# A minibinder against a bacterial nucleotidyltransferase domain

The binder covers a target helix bearing aromatic and charged side chains, along with neighboring loops and a strand. This surface belongs to a bacterial polymerase beta nucleotidyltransferase domain-containing protein.

Target sequence: MIDKSKKISKILKGNPTVDFAYLFGSRVKALSGKRSDWDVAIYFKNEPESLPPWTIFYIEAEIAKEIRGEVQITVLNNLDAPILLFQIIANGVILVDNNPDRRILFEAQVLKKYHDWHYFLRRQMTMKNPSIKP

Starting minibinder, 83 residues: SEAERRAQLYEDNIAESMSYVKRLKFALATGLGSEAYVQSLRSKLRAALETFKAFQEEAEREGDELLALFFKSIRKAIERVLN

In silico complex, binder last:
Amino acid sequence: MIDKSKKISKILKGNPTVDFAYLFGSRVKALSGKRSDWDVAIYFKNEPESLPPWTIFYIEAEIAKEIRGEVQITVLNNLDAPILLFQIIANGVILVDNNPDRRILFEAQVLKKYHDWHYFLRRQMTMKNPSIKP
Amino acid sequence: SEAERRAQLYEDNIAESMSYVKRLKFALATGLGSEAYVQSLRSKLRAALETFKAFQEEAEREGDELLALFFKSIRKAIERVLN
Repeated sequence: MIDKSKKISKILKGNPTVDFAYLFGSRVKALSGKRSDWDVAIYFKNEPESLPPWTIFYIEAEIAKEIRGEVQITVLNNLDAPILLFQIIANGVILVDNNPDRRILFEAQVLKKYHDWHYFLRRQMTMKNPSIKP
Repeated sequence: SEAERRAQLYEDNIAESMSYVKRLKFALATGLGSEAYVQSLRSKLRAALETFKAFQEEAEREGDELLALFFKSIRKAIERVLN
């Protein structure tokens, strides 16, 4: 895991379109006996829609060749998944931090969105079962 | 040139297939669109898988490992939406 994560980090650090990236998912949790893809989350400098449509697949291929394994890239810029985003920033490993100020702001936004979602869920459960405390 | 024609062929197929992926994802997430529309998108993506399989096999025959892995990544992205 560590040797391959360093190879992934090196590739992404050298890519000027990448602001920051995390390793997340089963490889971070060290799930034994399971052969799964390497899960990499990337926040791009510019809007992903302005990138050629092949950009993600080229990066995946470049990484897959270097690590002799499979990788799946998750694009962070427009991801609307509060639970997944929280898990990435809370449990993930930073691979690249080319724009620390933007990463810090992104993480603050993720935390706020997750807290808003969590508050809504607890309020729903309280309304359906008043004995449940937030 | 032939290289330019091949690059354009790849770009066109990738752009078209990713458009279908985006539309299928949206339809599945929202429930918007008829069953026939959704099945049409799935059918187009199954055809795209065969196209990218052919591109991958050609790259393998030519010894272009990076290009072959590139098409494999595209196929995996399509498969994820179909499954």

Binder helix 1 meets target P53, W54 and F57. Binder helix 3 lies along the target helix from W54 to K65 and reaches target D37, R68, E70 and Q72. All structures here are computed, so every effect on binding is a prediction rather than a measurement. Each design is built from and compared with the baseline, the best design so far.

## Along the target helix

The E65H and S73L variant shows far poorer predicted binding. In the baseline, binder E65 rests against target K65 and forms a salt bridge with target R68, while binder S73 sits against target F57 and E60. The variant has no reliable placement, so its contacts are unknown. Histidine gives up the negative charge, and leucine may crowd the serine's site.

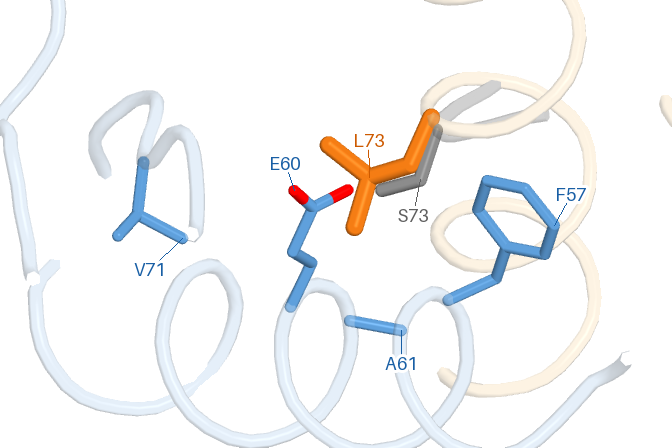
S73L is overlaid on the baseline pose near target F57, E60, A61 and V71, with the old side chain gray, the new one orange and target residues blue. In every panel, a dashed line is a polar contact in that particular model; the text goes by what most predictions agree on, which may be fewer bonds.

For L69Q with A77T, predicted affinity falls far below the baseline. Binder L69 originally covers target A61 and K65, and binder A77 touches target F57. Both mutations put polar groups into greasy contacts, which could explain why no convincing complex emerges. The starting design remains the baseline.

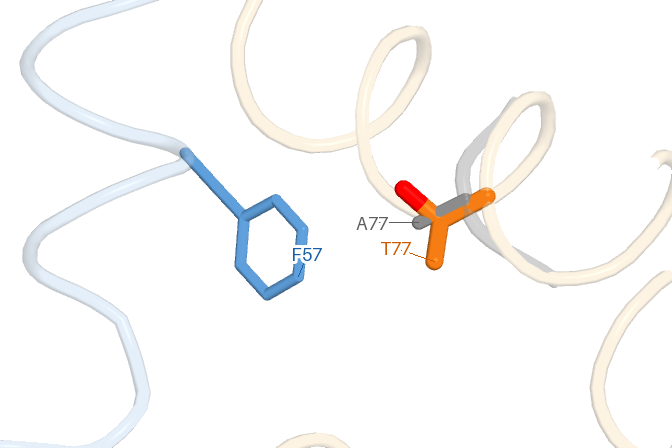
A77T is overlaid on the baseline pose beside target F57.

In the L66F and I74V variant, the modeled association is stronger than in the baseline. Binder F66 keeps the leucine's contacts with target A61 and E62 and also reaches target Y58. The smaller binder V74 still touches target F57, which binder I14 now meets too. Broader hydrophobic packing may explain the gain, though neither mutation can be credited alone. Both are carried forward.

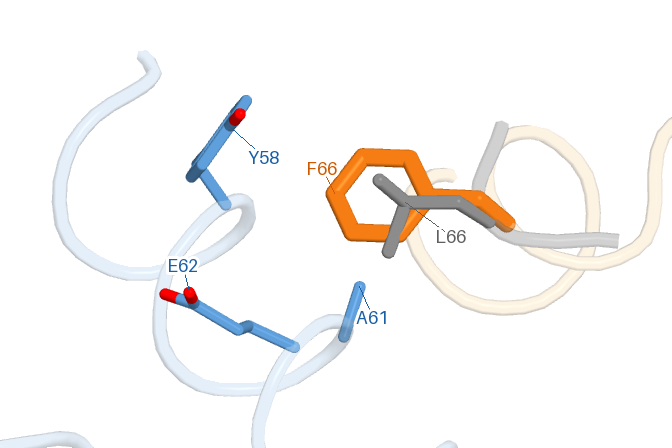
L66F is shown with target Y58, A61 and E62.

## The acidic patch and the proline loop

The modeling suggests that K76Q with R80K greatly loosens binding. In the baseline, binder K76 forms salt bridges with target D37 and E70, and binder R80 lies against target Q72. The variant cannot be placed with confidence. Neutral glutamine cannot pair charges with those acids, a plausible cost, although shortening residue 80 may contribute.

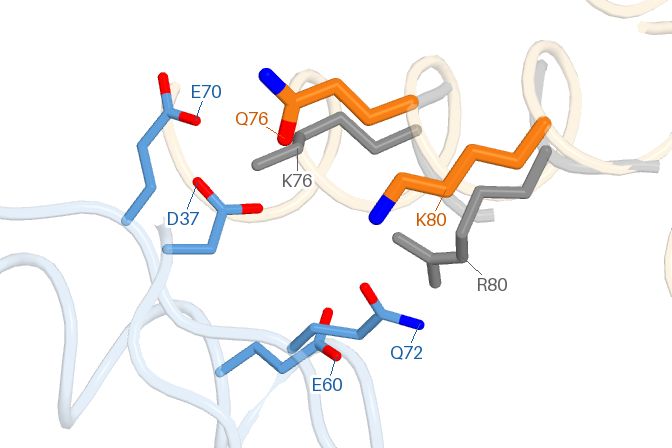
K76Q and R80K are overlaid on the baseline pose near target D37, E60, E70 and Q72.

E11S with K76Y is expected to strongly disfavor complex formation. Binder E11, on helix 1, leans on target W54, and serine may be too short to do so. Tyrosine at binder position 76 removes the positive charge facing target D37 and E70. No dependable pose is available to check either explanation, and the baseline stays.

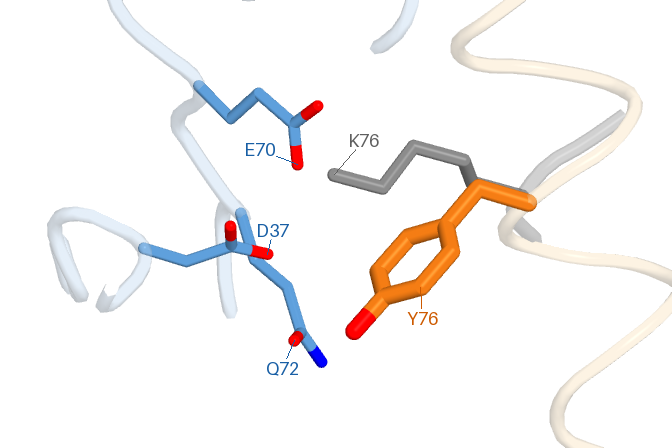
K76Y is overlaid on the baseline pose near target D37, E70 and Q72.

According to the structural model, A15L with K72H leaves binding about the same. Binder L15 touches target P53, as alanine does in the baseline, while binder H72 replaces the salt bridge to target E70 with a hydrogen bond. Binder I14 loses contact with target P53 and F57. A polar link may be enough at position 72, but neither mutation is kept.

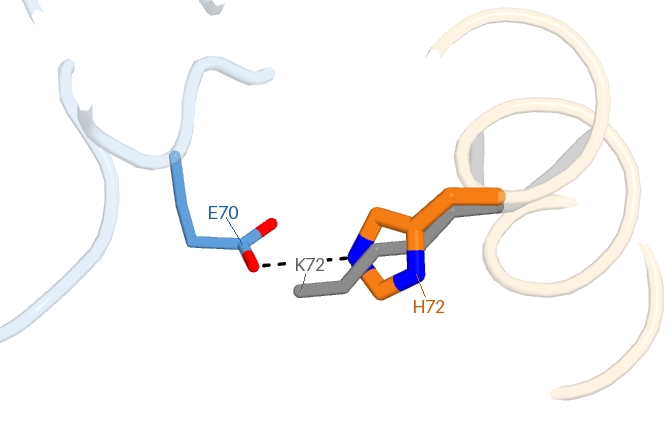
K72H is shown with target E70.

The L49A and K76R variant shows essentially unchanged predicted binding. Binder position 49, on helix 2, has no lasting target contact with either side chain. Binder R76 preserves the salt bridges to target D37 and E70, packs against that glutamate, and hydrogen bonds to the backbone of target V71. Keeping the charge seems to suffice, and the added contacts bring no evident gain. The baseline is unchanged.

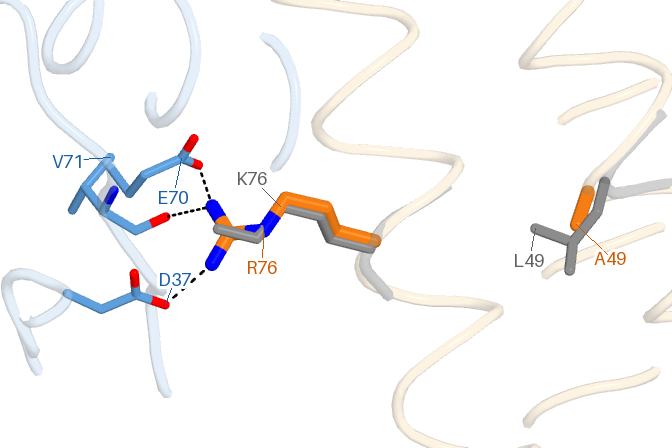
K76R and L49A are shown with target D37, E70 and V71.

For A15I with K72F, predicted affinity is greatly diminished. The baseline has binder A15 against target P53 and binder K72 paired with target E70, while the variant's position is uncertain. Phenylalanine offers that acid neither lysine's charge nor histidine's hydrogen bond. Isoleucine, which branches near the backbone, may also fit helix 1 less comfortably than alanine or leucine.

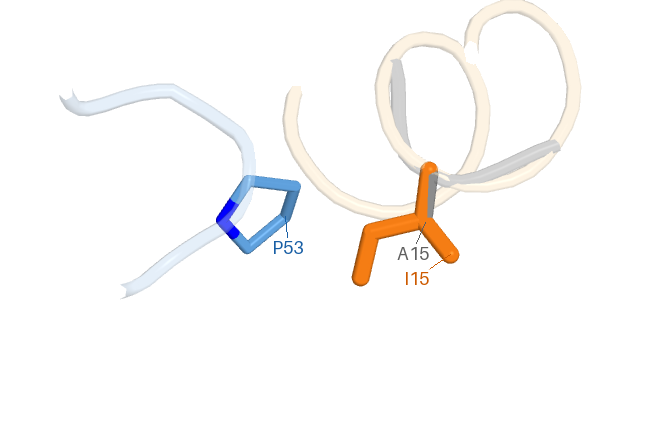
A15I is overlaid on the baseline pose beside target P53.

## The aromatic face and its flanks

In the I14R and E65R variant, the predicted association is far weaker than in the baseline. There, binder I14 lies on target P53 and F57, and binder E65 touches target K65. No trustworthy pose results, but the chemistry suggests possible penalties at both sites: one arginine brings charge into a hydrophobic contact, and the other sits near a positive target lysine.

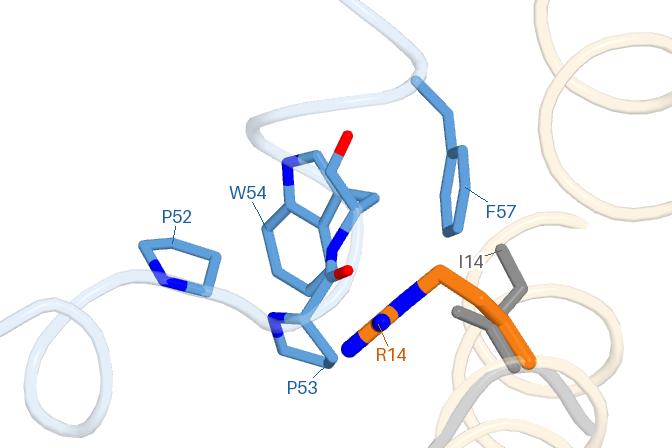
I14R is overlaid on the baseline pose near target P52, P53, W54 and F57.

The modeled complex suggests that A15G with F70M does not appreciably change binding. Binder G15 only grazes target P53, though binder E11 now reaches that proline. Binder M70 keeps the phenylalanine's contacts with target F57 and Y58 but loses target W54. Flexible, nonpolar methionine seems able to stand in for the ring, although opposing effects could be canceling. This pair is not adopted.

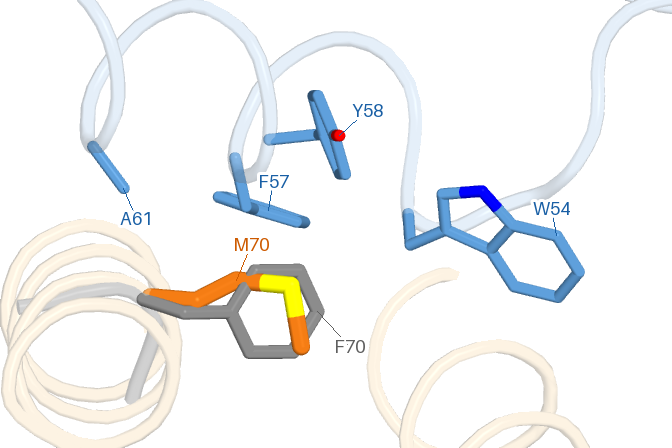
F70M is shown with target W54, F57, Y58 and A61.

L69Q with S73W is predicted to heavily disfavor complex formation. In the baseline, binder L69 covers target A61, A64 and K65, while binder S73 touches target F57 and hydrogen bonds to target E60. The variant finds no settled placement. Tryptophan may be too bulky here, but each enlargement of S73, like each use of L69Q, comes with another mutation, so the blame cannot be divided.

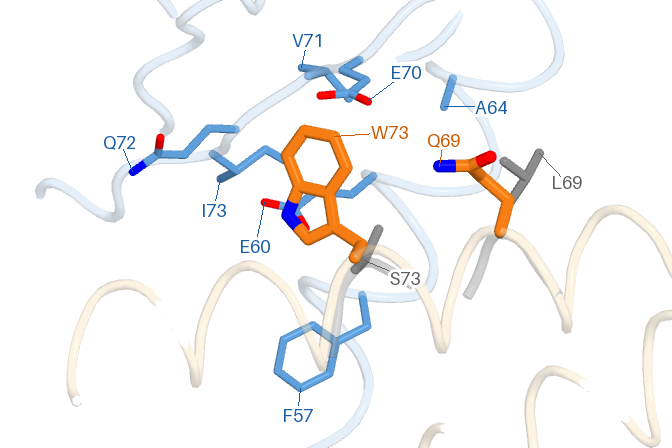
S73W and L69Q are overlaid on the baseline pose near target F57, E60, A64, E70, V71, Q72 and I73.

According to the model, E65Q with F66E sharply decreases binding. Binder E65 touches target K65 in the baseline, and binder F66 spans target Y58, A61 and E62. The new contacts cannot be read reliably. Glutamate at 66 would replace hydrophobic packing with a negative charge beside target E62, and neutralizing position 65 may add to the cost.

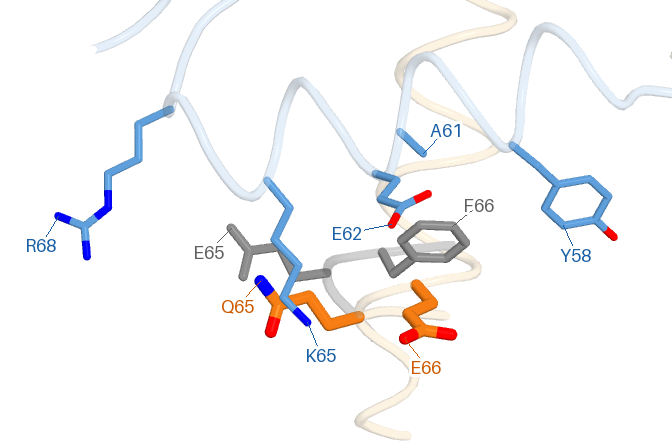
F66E and E65Q are shown with target Y58, A61, E62, K65 and R68.

The F66I and F70M variant shows better predicted binding. Binder I66 retains target Y58, A61 and E62 and adds target K65. Binder M70 covers target W54, F57 and Y58, as phenylalanine does, and binder E11 gains target P53. These aliphatic side chains may fit the target helix better together than the rings do. The earlier F70M design also contains A15G, so it does not isolate either mutation. Both enter the baseline, joining V74.

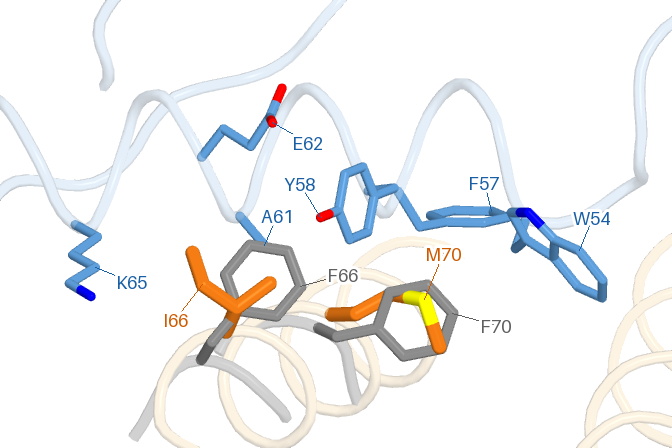
F70M and F66I are shown with target W54, F57, Y58, A61, E62 and K65.

## Around target K65 and R68

For E65L with R80K, predicted affinity is diminished versus this baseline. Binder L65 still touches target K65 but loses the salt bridge that glutamate makes with target R68. Binder K80 hydrogen bonds to target Q72 in place of arginine's packing. The lost charge pair is a plausible cause, though either mutation could matter.

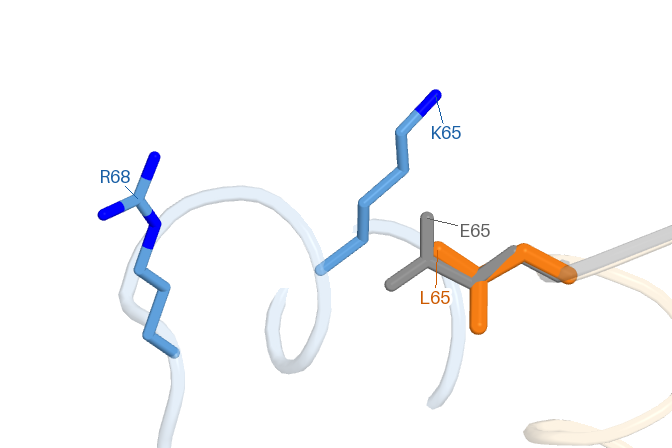
E65L is shown with target K65 and R68.

In the I66S and V74I variant, the modeled association is far weaker. Binder S66 hydrogen bonds to target K65 but gives up the packing across target Y58, A61, E62 and K65. Binder I74, the starting residue, touches target F57 just as valine does. The contacts therefore point toward lost hydrophobic coverage at 66, without proving it.

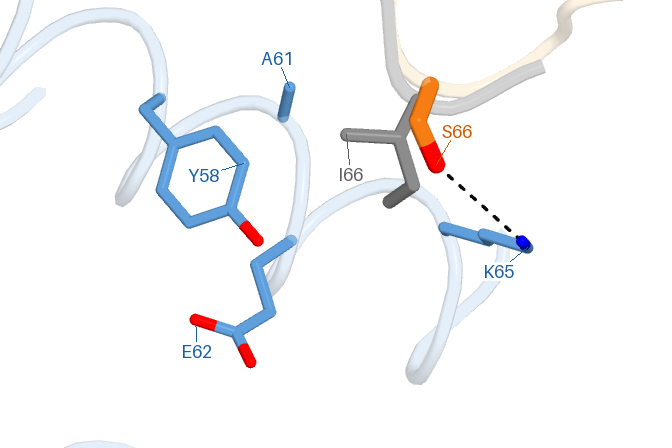
I66S is shown with target Y58, A61, E62 and K65.

The modeled complex suggests that E65D with R80H loosens binding. Binder D65 keeps the negative charge, yet only brushes target K65 and no longer pairs with target R68. Binder H80 loses steady contact with target Q72, and binder S73 stops packing against target E60. Both replacements are shorter, so reach may matter as well as charge.

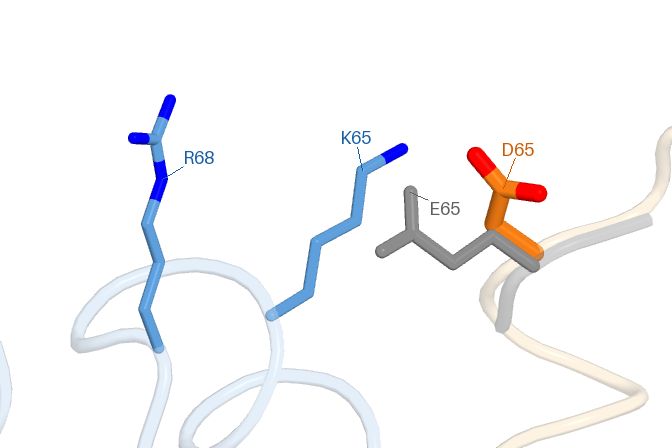
E65D is shown with target K65 and R68.

M18F with E65Y is expected to strongly disfavor the complex. Binder F18 touches target F57, as methionine does, but binder Y65 keeps no hold on target K65 or R68. Elsewhere, binder I14, A15 and I66 lose target F57, P53 and A61, respectively. Such scattered losses suggest that one or both rings disturb the overall fit. Neither is kept.

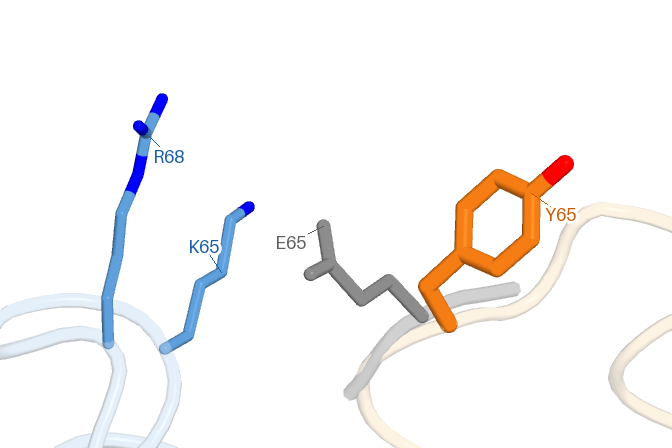
E65Y is shown with target K65 and R68.

## The whole interface

The best design comes from the F66I and F70M step. Relative to the start it carries L66I, F70M and I74V, and it is predicted to bind far better, with a confidently modeled interface.

Final sequence: SEAERRAQLYEDNIAESMSYVKRLKFALATGLGSEAYVQSLRSKLRAALETFKAFQEEAEREGDEILALMFKSVRKAIERVLN

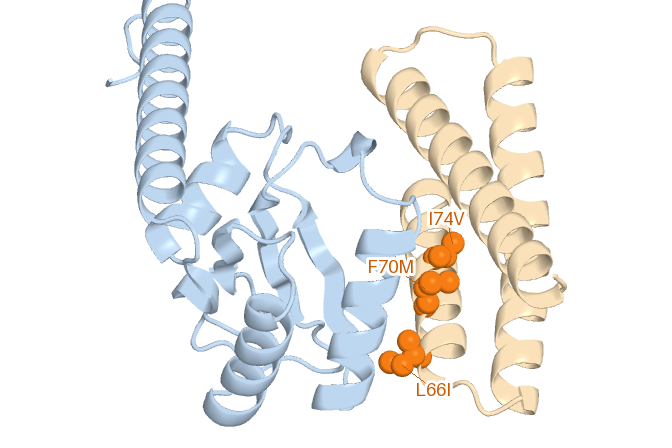
The final complex is shown with the target pale blue, the binder pale orange and the side chains that differ from the start as orange spheres.

The predictions favor a hydrophobic center. Binder I14, M18, M70, V74 and A77 surround target F57, binder I66 and L69 continue along the target helix, and binder E11 and A15 meet target P53. Isoleucine at 66 with methionine at 70 is the best combination tried, and a small serine at 73 appears to suit the space beside target E60.

Around that center, they favor long, complementary side chains: binder E65 for target R68, lysine or arginine at 76 for target D37 and E70, lysine or a hydrogen-bonding histidine at 72 for target E70, and binder R80 against target Q72. They argue against polar residues at binder positions 66, 69 and 77, charge at 14, bulk at 73, a nonpolar ring at 72, a neutral residue at 76, and replacing E65. Because the mutations come in pairs, each preference for a single position remains an inference.